Designing a minibinder against a CYTH domain-containing protein

The target is a CYTH domain-containing protein from Candidatus Buchananbacteria.

Target sequence: MNIEIEVKARCSDLVKLKKSLKKIGARRIGKIHQVDTYFLLSPKHRYRWAPRLRIREHWPKGKSFLEYHEPINKFKAREFEVAVNDPKTVKLILKKLGYLREAIIDKVREKYTYQGLHIDVDQVKGLGKFIEVECMKNRKDSLKRIYNFYIKLGISPKDLIPEKRYLDMTWEK

Starting binder sequence: PTAEDKRDAREARKNLRKLIRLRKIVARNPNLSDEEKEEILDKIYKLYFQYLFIAVMGGEDTEDFDEDKFDDDD

All structures and binding effects here come from computation, not measurement.

Variant 1. Is mutating the binder's lysine 46 to histidine and glutamine 50 to tryptophan beneficial, detrimental or neutral? Result: Predicted to be strongly detrimental. In the binder's second helix, Lys46 lies against the target's Pro162 and Glu163, and Gln50 hydrogen-bonds to the backbone of target Pro157. The variant finds no reliable placement, and either mutation could be responsible. The starting design remains the running best.

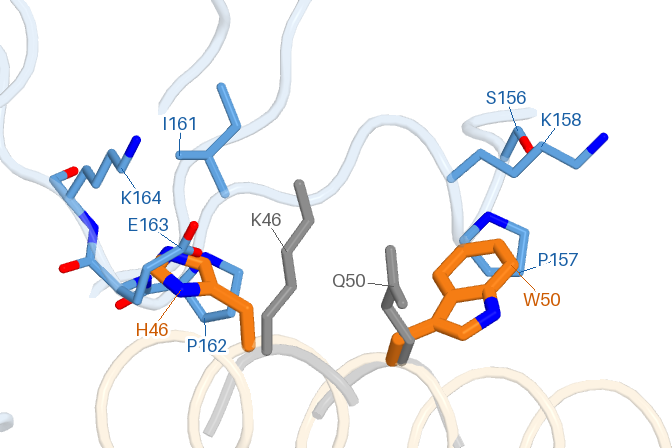
Lysine 46 to histidine and glutamine 50 to tryptophan, overlaid on the earlier pose near target Pro157, Pro162 and Glu163, with old side chains gray, new ones orange and target residues blue. Each close-up shows one of several predicted models, with close polar atoms joined by dashes; only those that persist from model to model count as bonds in the text.

Variant 2. Are lysine 46 to proline and phenylalanine 53 to methionine harmful or helpful to the complex? Result: Very harmful, the prediction says. Binder Phe53 nestles among the target's Tyr147, Tyr150, Ile151, Ile155, Ser156, Pro157 and Leu160. Methionine lacks its ring and proline tends to break helices, so either may explain why the binding position becomes uncertain.

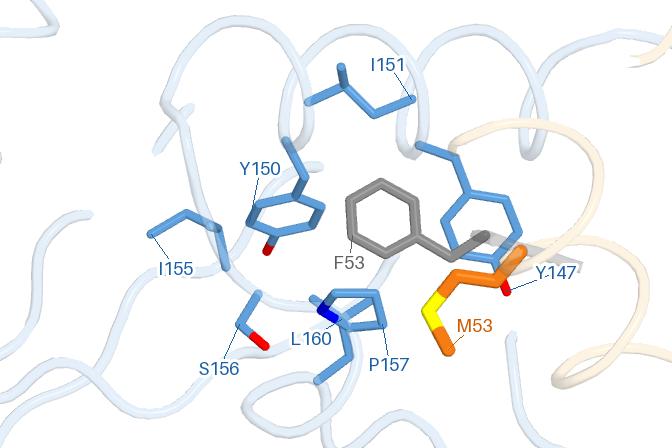
Phenylalanine 53 to methionine, among target Tyr147, Tyr150, Ile151 and Leu160.

Variant 3. Is aspartate 68 to tryptophan likely to hurt the interaction? Result: No, predicted binding stays about the same. This binder loop residue trades a salt bridge with target Lys137 for packing against target Lys76, perhaps an even exchange. The mutation is not kept.

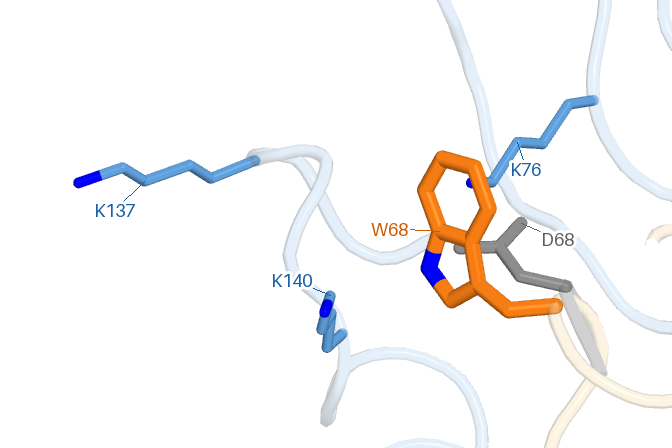
Aspartate 68 to tryptophan, near target Lys76 and Lys137.

Variant 4. How would you classify the effect on affinity of leucine 52 to lysine with aspartate 66 to glutamine? Result: Severely detrimental, as modelled. Binder Leu52 rests on the target's Leu143 and Tyr147, while Asp66, in the binder's loop, has no lasting contact. No dependable complex emerges. A charge on that hydrophobic patch is the likelier cause, though it is not tested alone.

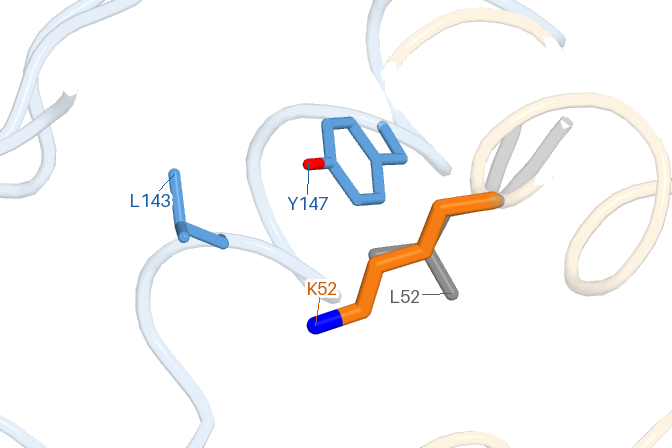
Leucine 52 to lysine, beside target Leu143 and Tyr147.

Variant 5. Which label fits aspartate 42 to asparagine with phenylalanine 53 to serine: beneficial, detrimental or neutral? Result: Highly detrimental in the prediction. Binder Asp42, on the second helix, forms salt bridges with the target's Arg48 and Lys74. Asparagine removes its charge, and little serine would leave the pocket around position 53 largely empty. The variant cannot be placed with confidence.

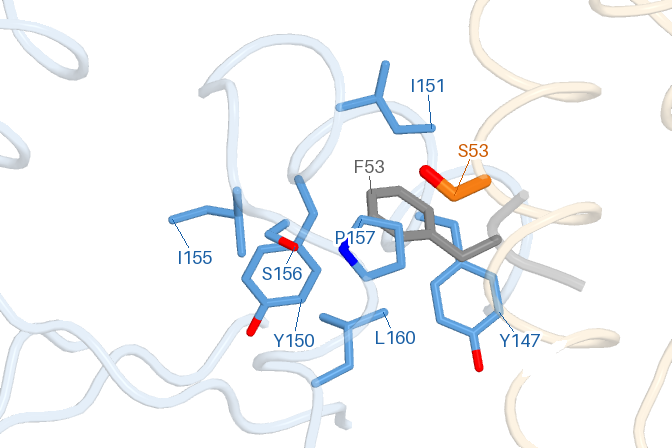
Phenylalanine 53 to serine, among target Tyr147, Tyr150, Ile151 and Pro157.

Variant 6. Does isoleucine 54 to glutamate harm or help the complex? Result: It is predicted to harm it. Both side chains touch target Pro157, but a carboxylate is probably a poor partner for that nonpolar ring. Elsewhere, binder Phe49 gains contact with target Val7, while binder Glu38 loses its salt bridge to target Arg48 and binder Asp42 leaves target Glu163.

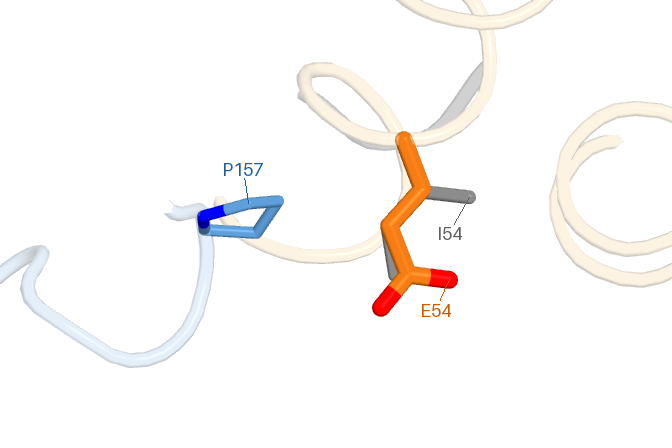
Isoleucine 54 to glutamate, next to target Pro157.

Variant 7. Would glutamate 38 to isoleucine with isoleucine 54 to valine hurt the interaction? Result: No, computed binding hardly moves. Binder Glu38 holds target Arg48 by a salt bridge and a hydrogen bond to its backbone, whereas isoleucine only grazes it. Valine preserves the nonpolar contact with target Pro157, and a new salt bridge from binder Lys46 to target Glu163 may offset the loss. Neither mutation is kept.

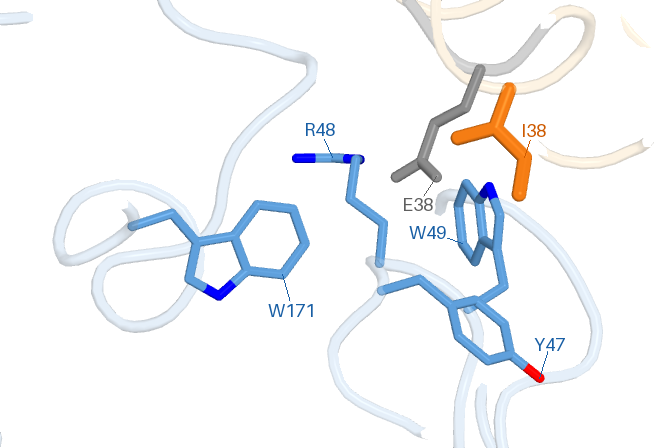
Glutamate 38 to isoleucine, near target Tyr47, Arg48 and Trp49.

Variant 8. Are aspartate 42 to tyrosine and glutamate 67 to glutamine enhancing, neutral or detrimental for affinity? Result: Detrimental, by prediction. Tyrosine packs against the target's Arg48, Glu163 and Lys164 but forfeits both of aspartate's salt bridges. In the binder's loop, glutamine swaps a salt bridge with target Lys137 for a hydrogen bond to the backbone of target Arg139. Binder Glu38 also loses its salt bridge, and Gln50 its hydrogen bond. These losses may add up.

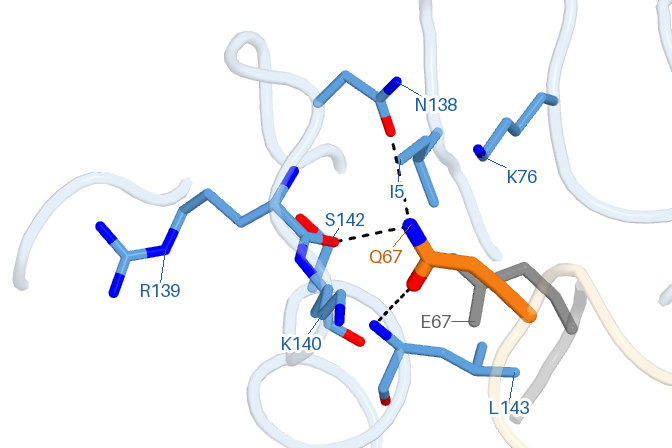
Glutamate 67 to glutamine, near target Ile5, Arg139 and Leu143.

Variant 9. Choose one label for lysine 46 to arginine: beneficial, detrimental or neutral? Result: Neutral, as computed. Arginine keeps the positive charge and forms a salt bridge with target Glu163, but gives up lysine's packing on target Pro162. The starting design is still the running best.

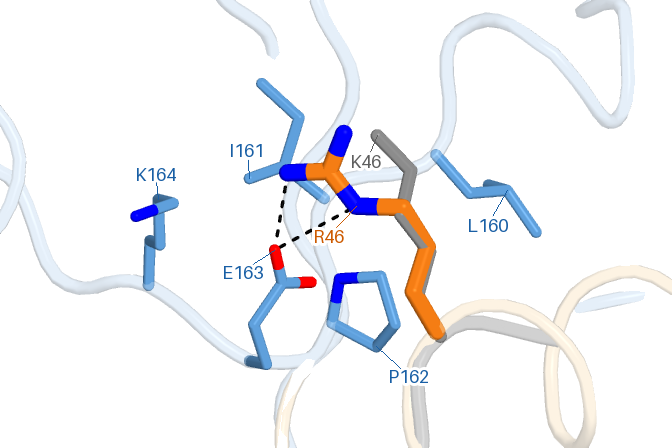
Lysine 46 to arginine, beside target Pro162 and Glu163.

Variant 10. Is phenylalanine 49 to methionine harmful or helpful? Result: Very helpful to predicted binding. Binder Phe49, on the second helix, touches the target's Phe75, Leu143 and Pro162, and its backbone hydrogen-bonds to target Tyr147. Methionine keeps all but the Phe75 contact. The contacts alone do not explain the gain, though a flexible hydrophobic chain may fit more comfortably than a rigid ring. This becomes the running best.

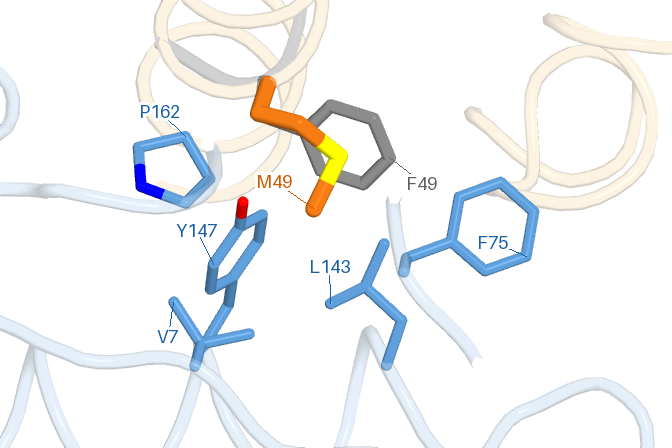
Phenylalanine 49 to methionine, among target Phe75, Leu143, Tyr147 and Pro162.

Variant 11. Is phenylalanine 53 to isoleucine likely to hurt the interaction? Result: Yes, it is expected to hurt badly. This single mutation leaves the binder without a convincing position on the target. Hydrophobicity alone seems insufficient: a shorter, branched chain probably cannot reach across the pocket from target Tyr147 to Leu160 as the ring does.

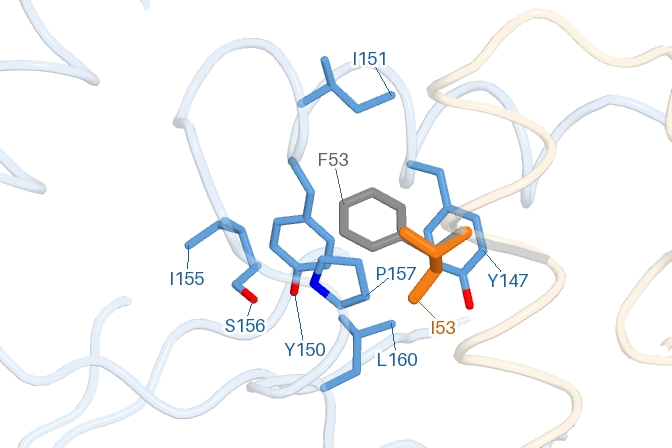
Phenylalanine 53 to isoleucine, overlaid on the earlier pose among target Tyr147, Ile151 and Leu160.

Variant 12. How do phenylalanine 53 to arginine and glutamate 67 to phenylalanine affect affinity? Result: The predicted effect is sharply detrimental. Arginine would bring charge into a mostly nonpolar pocket, while phenylalanine at 67 cannot keep the salt bridge to target Lys137. The modelled complex is too uncertain to show new contacts.

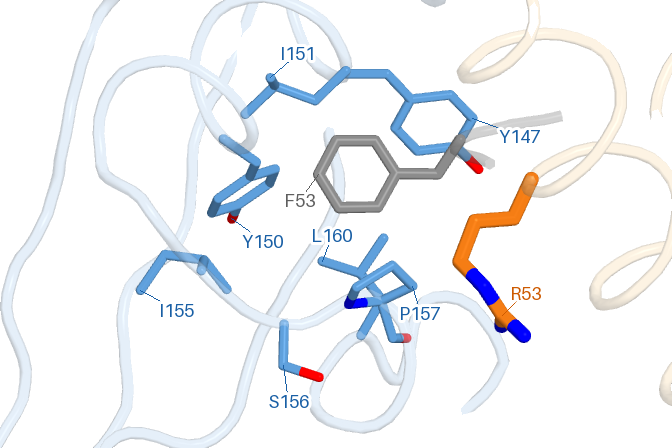
Phenylalanine 53 to arginine, among target Tyr147, Tyr150, Ile151 and Leu160.

Variant 13. Would you call leucine 41 to tyrosine with phenylalanine 53 to lysine beneficial, detrimental or neutral? Result: Strongly detrimental, as predicted by the model. Binder Leu41 only brushes target Lys74, so suspicion falls mainly on replacing the pocket's ring with a charged chain, although tyrosine may contribute. Again no trustworthy arrangement is found.

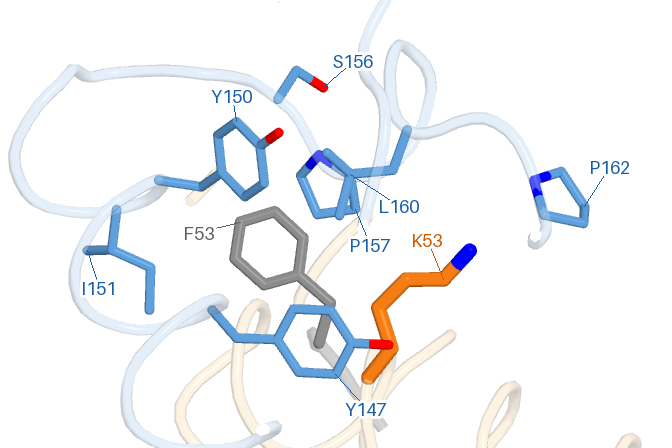
Phenylalanine 53 to lysine, among target Tyr147, Tyr150, Pro157 and Leu160.

Variant 14. Do lysine 46 to arginine and aspartate 71 to glutamate harm or help? Result: Neither; they are computed to be roughly neutral. In the running best, Lys46 already forms a salt bridge with target Glu163, and arginine reproduces its contacts. In the binder's loop, glutamate packs against target Asn73, which aspartate only skims. Neither mutation is carried forward.

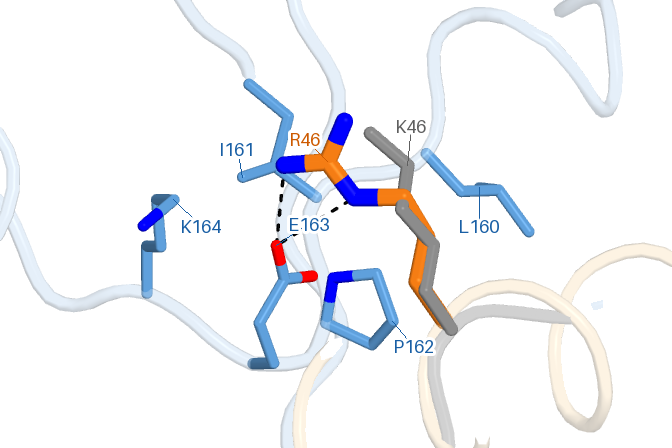
Lysine 46 to arginine, near target Pro162, Glu163 and Lys164.

Variant 15. Will aspartate 42 to asparagine with phenylalanine 53 to tyrosine hurt the interaction? Result: No, the pair is predicted to help. Tyrosine keeps nearly all the ring's packing and adds hydrogen bonds to the backbone of target Tyr150, Ile151 and Ile155, suggesting that its hydroxyl suits the pocket's polar edge. Asparagine trades two salt bridges for a hydrogen bond to target Trp49. Neither is tested alone, but Asn42's presence here points to serine as the problem in variant 5. Both join Met49 in the running best.

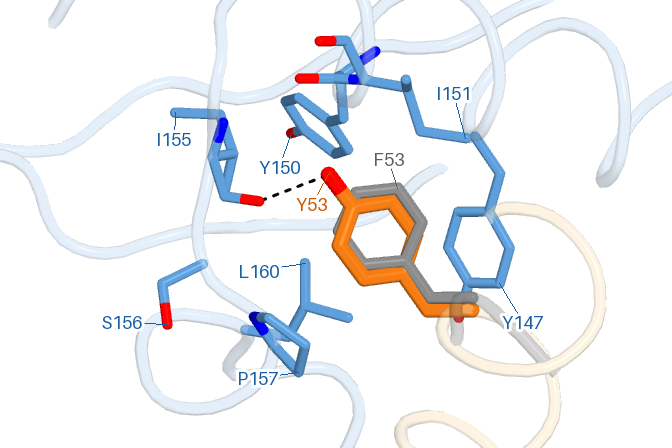
Phenylalanine 53 to tyrosine, among target Tyr150, Ile151 and Ile155.

Variant 16. Classify aspartate 5 to glutamine with glutamate 67 to proline: enhancing, neutral or detrimental? Result: Enhancing for predicted affinity. Position 5, in the binder's first helix, makes no steady contact before or after. Proline keeps glutamate's packing on target Phe75 and Leu143 but loses Ile5 and Lys137. Binder Asp68 now engages target Asn73 and Lys76, and binder Asp71 forms a salt bridge with target Lys74. Proline may brace the loop in a useful shape, though the mutations' effects cannot be separated. Both are kept.

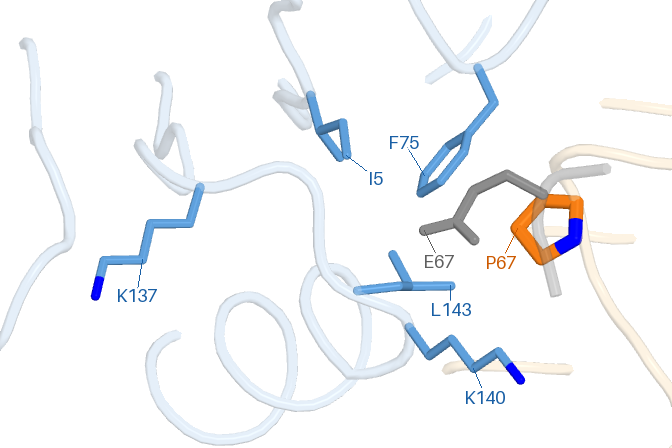
Glutamate 67 to proline, near target Phe75, Lys137 and Leu143.

Variant 16 is the best design overall, carrying Gln5, Asn42, Met49, Tyr53 and Pro67. It is predicted to bind far better than the start, with a confidently modelled interface.

Final binder sequence: PTAEQKRDAREARKNLRKLIRLRKIVARNPNLSDEEKEEILNKIYKLYMQYLYIAVMGGEDTEDFDPDKFDDDD

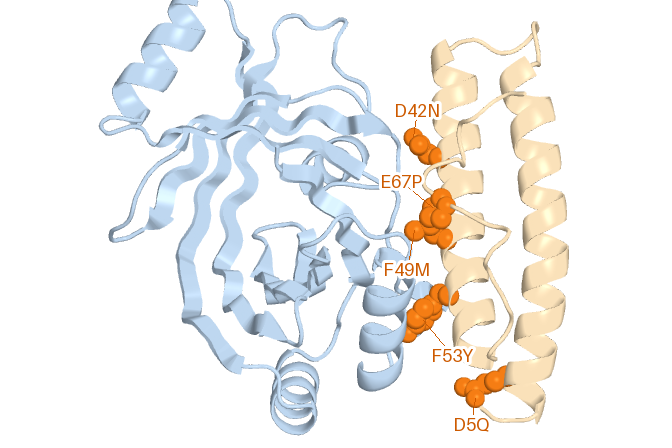
The final complex, with the target pale blue, the binder pale orange and the mutated side chains as orange spheres.

What does this target want from a binder? The predictions favor a second helix with an aromatic ring at 53, with tyrosine's hydroxyl reaching the target backbone, and methionine over phenylalanine at 49. Nonpolar residues at 54, 56 and 57 cover the target's Tyr147, Ile151 and Pro157. Around that core, they favor a positive side chain at 46 for target Glu163, Gln50 for the backbone of target Pro157, and Tyr45 against target Lys74 and Pro162. Asn42 toward target Trp49 and Pro67 on target Phe75 are favored too, each as part of a pair of mutations. Acidic loop residues at 68 and 71 meet target Lys76 and Lys74, though both positions tolerate change, as does 38.

The predictions argue against losing the ring at 53 or putting a negative charge at 54. Less certainly, because these come paired with other mutations, they disfavor lysine at 52, tyrosine at 42, tryptophan at 50, and histidine or proline at 46.